A nanobody against a fungal acyl-CoA-binding protein

The target is acyl-CoA-binding protein from Dothideomycetes: MTTSFQKAATDVKNLNSQPSNDELLELYGLYKIANGENIENADKPGMFDLKGKAKYNQWQKFVSEGVTKADAEKKYVELVGSLKQKYGFKG

The starting binder is a nanobody (VHH): QVQLQESGGGLVQAGSSLRLACAATGSIFENYEFGWYRQAPGKQRGMVAIILDDGTAAYADSVKGRFTISRDNAKNTVYLQMNSLKPEDTATYYCHADLMYDDILKREKSDYWGQGTQVTVSS

Numbering is sequential along each chain, not by an antibody scheme. The site is a mostly helical face of the target, where hydrophobic V12, L24, L25, Y28, F48 and L50 lie among the lysines K13, K51 and K55 and the polar Q18 and N21. The binder's CDR3 lies across the helices, CDR2 meets the target's L50 and N21, and CDR1 reaches its P19 and K51. All structures and outcomes here are computed predictions, not measurements.

1. M100Q, in CDR3, is predicted to be harmless. Glutamine rests against the target's N21 and K51 just as methionine does, although the binder's N31 loses its hydrogen bond to the backbone of target P19. The starting design remains the best so far.

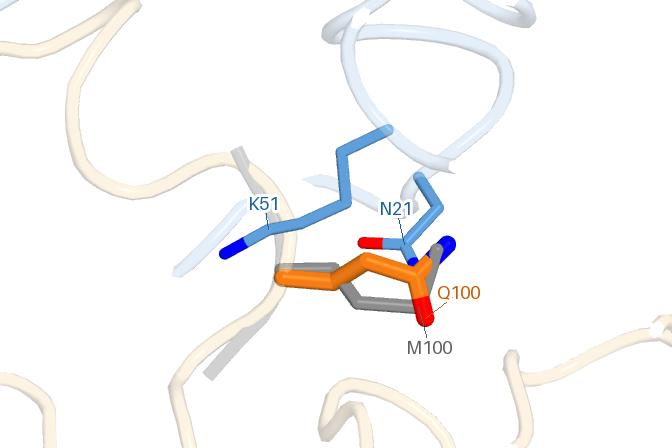
M100Q beside the target's N21 and K51, with the old side chain gray, the new one orange and target residues blue. Only one of the repeated predictions is pictured each time, with dashes for its possible hydrogen bonds; only those that persist from model to model count as bonds in the text.

2. E33R, in CDR1, ranks worse and is dropped. The glutamate forms a salt bridge with the target's K51, whereas the arginine mutant cannot be placed reliably on the target. Putting a bulky positive group next to that lysine is the likely problem.

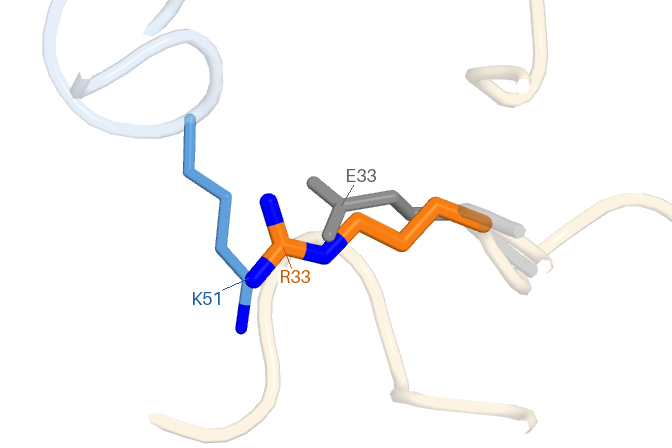
E33R near the target's K51.

3. Y101P, in CDR3, is predicted to be very damaging and is discarded. The tyrosine nestles among the target's N21, L24, L25, K51 and K55; with proline, no dependable complex emerges. Losing the broad ring probably leaves that space unfilled, and proline may also distort the loop.

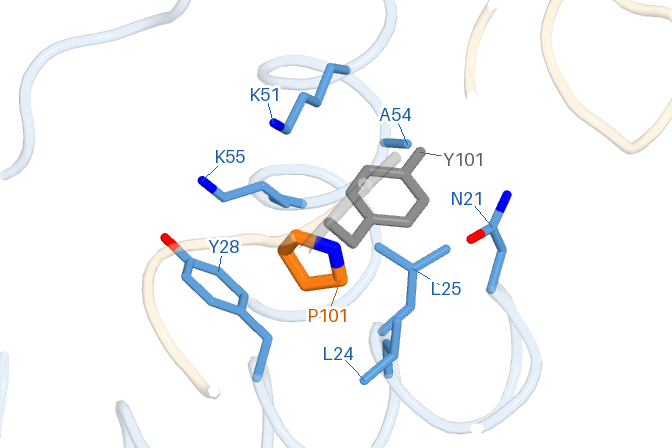
Y101P among the target's N21, L24, L25, K51 and K55.

4. K106Y, in CDR3, makes little difference to the ranking and is not kept. Tyrosine preserves the contact with the target's K13 while removing a close pairing of positive charges, so that repulsion seems to cost little.

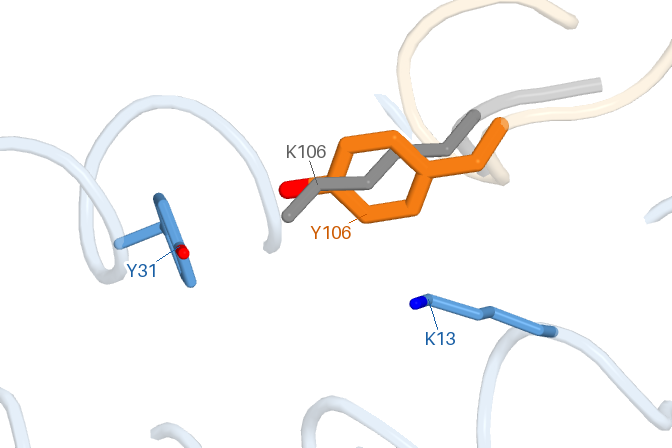
K106Y with the target's K13 and Y31.

5. Y101R ranks far worse, and tyrosine stays. The ring's contacts with the target's N21, L24, L25, K51 and K55 give way to an uncertain placement of the whole binder. Arginine is large, but presumably a poor substitute for an aromatic ring between leucines and lysines.

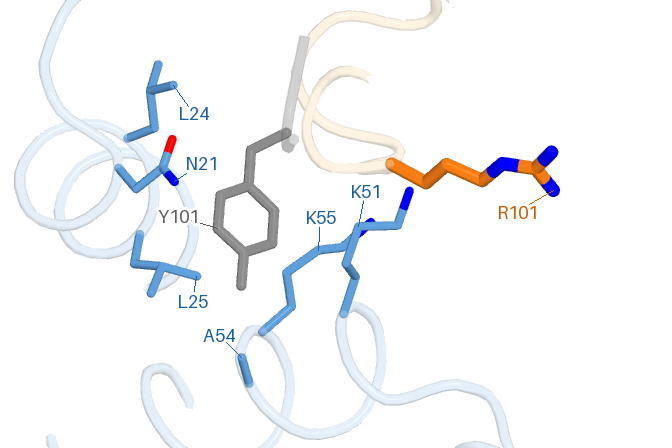
Y101R laid onto the earlier design's pose, near the target's L24, L25, K51 and K55.

6. L105D, in CDR3, is expected to hurt and is left behind. Leucine sits against the target's V12 and L24, and the aspartate mutant has no trustworthy binding pose. Pressing a carboxylate against hydrophobic side chains would strip its water with little in return.

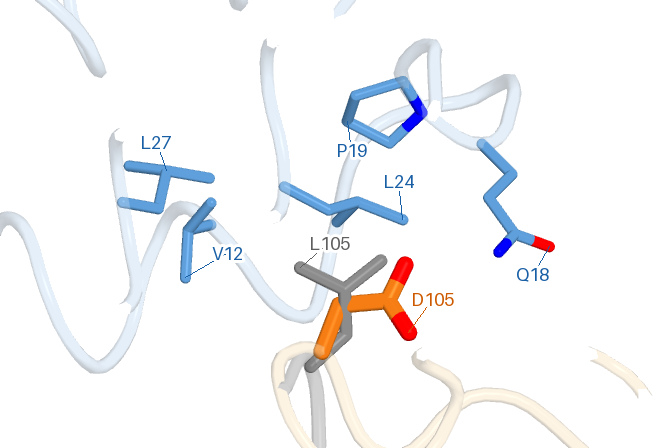
L105D near the target's V12, L24 and L27.

7. A58T, in CDR2, is predicted to be tolerated, though it is not adopted. Alanine touches the target's L50, while threonine makes no consistent contact, and the binder's M100 loses touch with target N21. Neither lost contact appears essential.

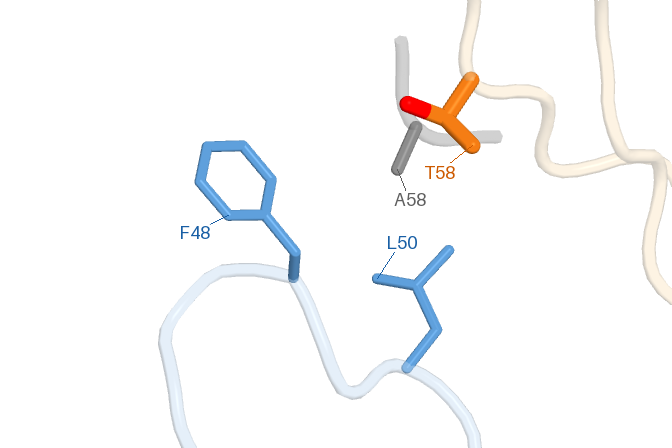
A58T beside the target's F48 and L50.

8. L52I, in CDR2, ranks far better and becomes the best design so far. Both isomers lie against the target's L50, but now the binder's I28 also meets target Q18, and its A58 meets target F48. Branching closer to the backbone may seat the nanobody more snugly, although the contacts do not fully explain so large a gain.

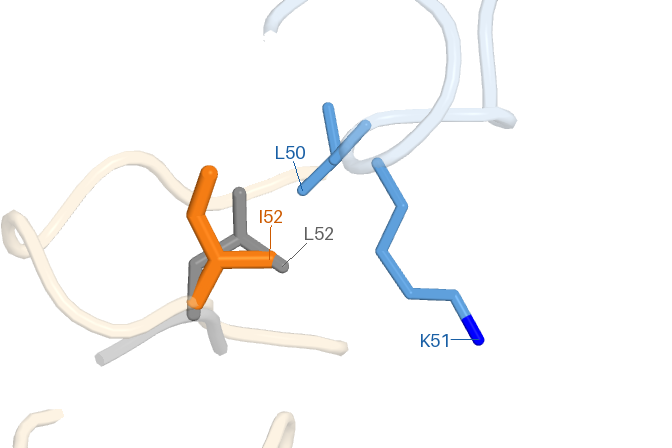
L52I with the target's L50 and K51.

9. With R107K, in CDR3, the ranking hardly moves, and arginine is retained. Arginine hydrogen-bonds to the target's Q18 and L15 backbone, whereas lysine only grazes target K13 and Q18. The binder's K109 also stops crowding the like-charged target K51. That relief may offset the lost bonds, or a long basic side chain may suffice here.

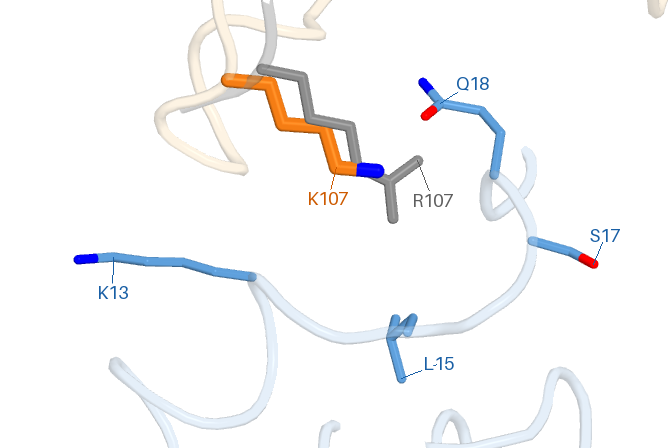
R107K near the target's K13, L15 and Q18.

10. N31S, in CDR1, is predicted to be harmless but is not carried forward. Asparagine hydrogen-bonds to the backbone of the target's P19 and leans on its N21; the shorter serine only brushes N21. As the first mutant also suggests, the P19 bond seems dispensable.

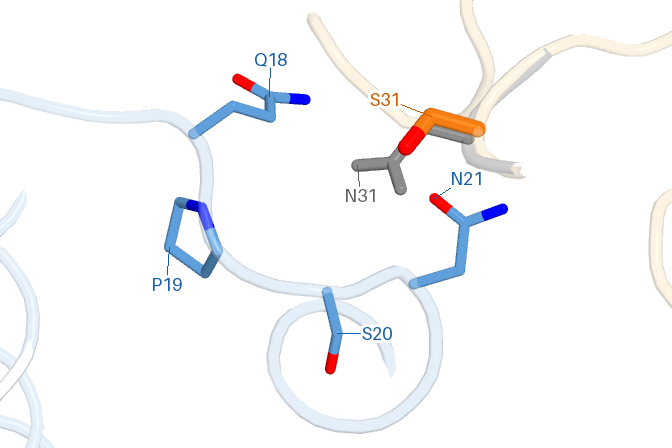
N31S alongside the target's P19 and N21.

11. I28L, in CDR1, is predicted to be helpful and joins L52I in the best design so far. Either side chain rests on the target's Q18. Leucine's shape may fit better, but the contacts themselves show no reason for the gain.

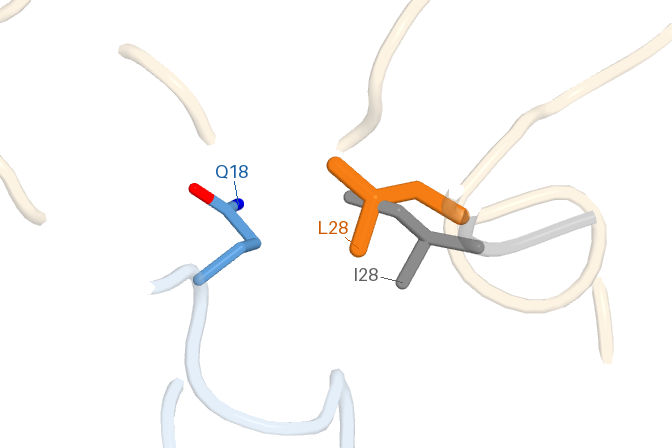
I28L next to the target's Q18.

12. D102Q, in CDR3, is predicted to be advantageous and is added to the best design so far. Aspartate has no persistent partner on the target, while glutamine hydrogen-bonds to target Q18. The extra methylene probably supplies the reach, and the amide can both donate and accept a bond.

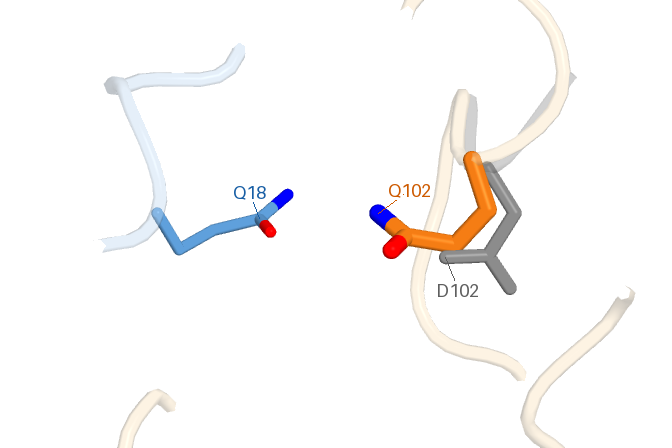
D102Q and the target's Q18.

13. Y59R, in CDR2, ranks about level with the best design so far and is set aside. Both side chains only skim the target's F48, as fits a position at the rim of the interface.

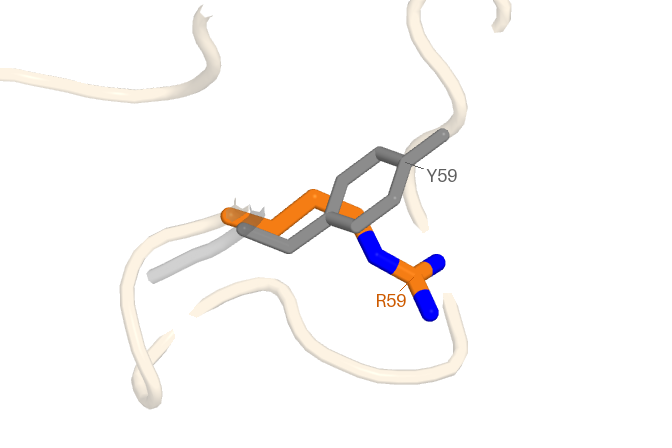
Y59R, with no target residue close enough to be drawn.

14. R107T is predicted to be harmful, so arginine stays. Its hydrogen bonds to the target's Q18 and the backbone of target K13 and L15 disappear, and threonine finds no lasting contact. Since lysine is tolerated without those bonds, length or positive charge may be what matters.

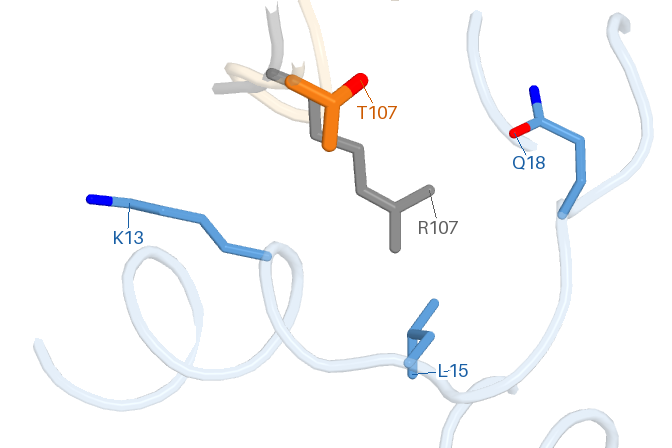
R107T near the target's K13, L15 and Q18.

15. Y101D ranks far worse and is rejected. Aspartate hydrogen-bonds to the target's Q18 and still touches its L24, but gives up the ring's contacts with N21, L25, K51 and K55. The binder rearranges: M100 reaches target L25, I104 reaches target L27, and N31 bonds to target N21 through backbone instead of side chain. Meanwhile the binder's A58 leaves target F48, and its Q102 releases target Q18. The new contacts apparently cannot replace a well-fitted ring.

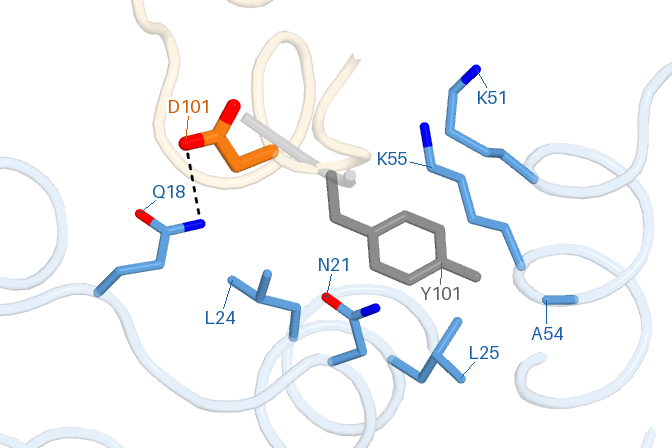
Y101D with the target's Q18, N21, L24, L25, K51 and K55.

16. E33L is expected neither to help nor to hurt, and is not kept. Leucine loses the salt bridge but still lies along the target's K51, while the binder's I104 and K106 pick up target L27 and A9, respectively. The bridge thus looks replaceable, which suggests that E33R suffers from arginine's charge or bulk.

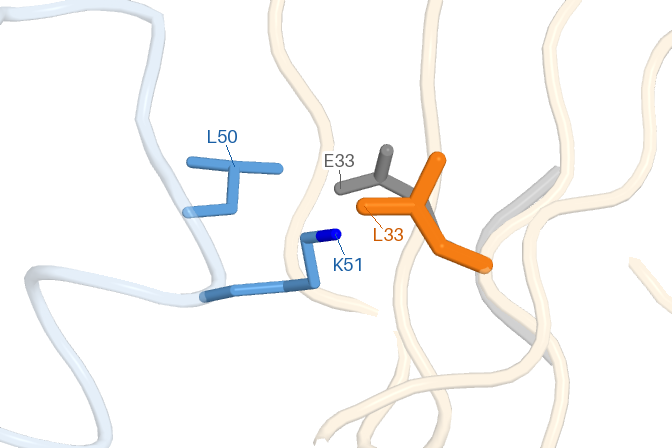
E33L beside the target's L50 and K51.

The best design overall carries I28L, L52I and D102Q. It ranks far better than the start, and its interface is predicted with confidence: QVQLQESGGGLVQAGSSLRLACAATGSLFENYEFGWYRQAPGKQRGMVAIIIDDGTAAYADSVKGRFTISRDNAKNTVYLQMNSLKPEDTATYYCHADLMYQDILKREKSDYWGQGTQVTVSS

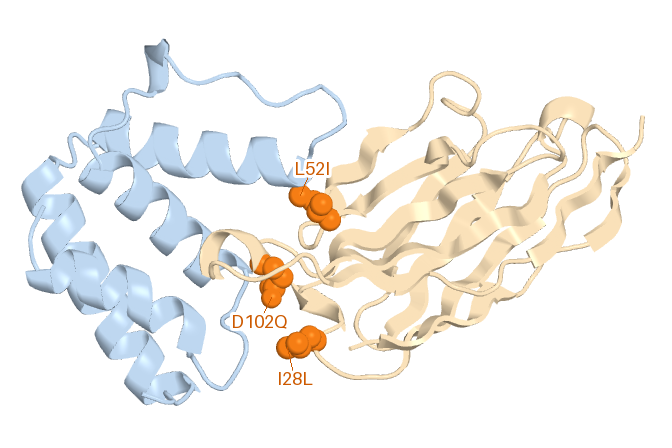
The final complex, with the target pale blue, the binder pale orange and side chains that differ from the start as orange spheres.

For this target, the predictions favor a hydrophobic core in CDR3. The binder's Y101 fills the space bounded by target N21, L24, L25, K51 and K55, and its L105 covers target V12 and L24. In CDR2, isoleucine is preferred over leucine at 52, against target L50. Around target Q18, the favored binder residues are leucine at 28, a hydrogen-bonding glutamine at 102 and a long basic side chain at 107.

The modelled interface also has the binder's D98 and D103 pairing with target K51 and K55, and its I104 against target L24, Y28 and K55, though these positions are untested. Binder positions 31, 58, 59, 100 and 106 each accept the one alternative tried, and 33 takes glutamate or leucine. The predictions argue against replacing the ring at 101 with proline or a charged residue, putting an acid at 105, shortening 107 to threonine, or placing arginine at 33 beside the target's K51.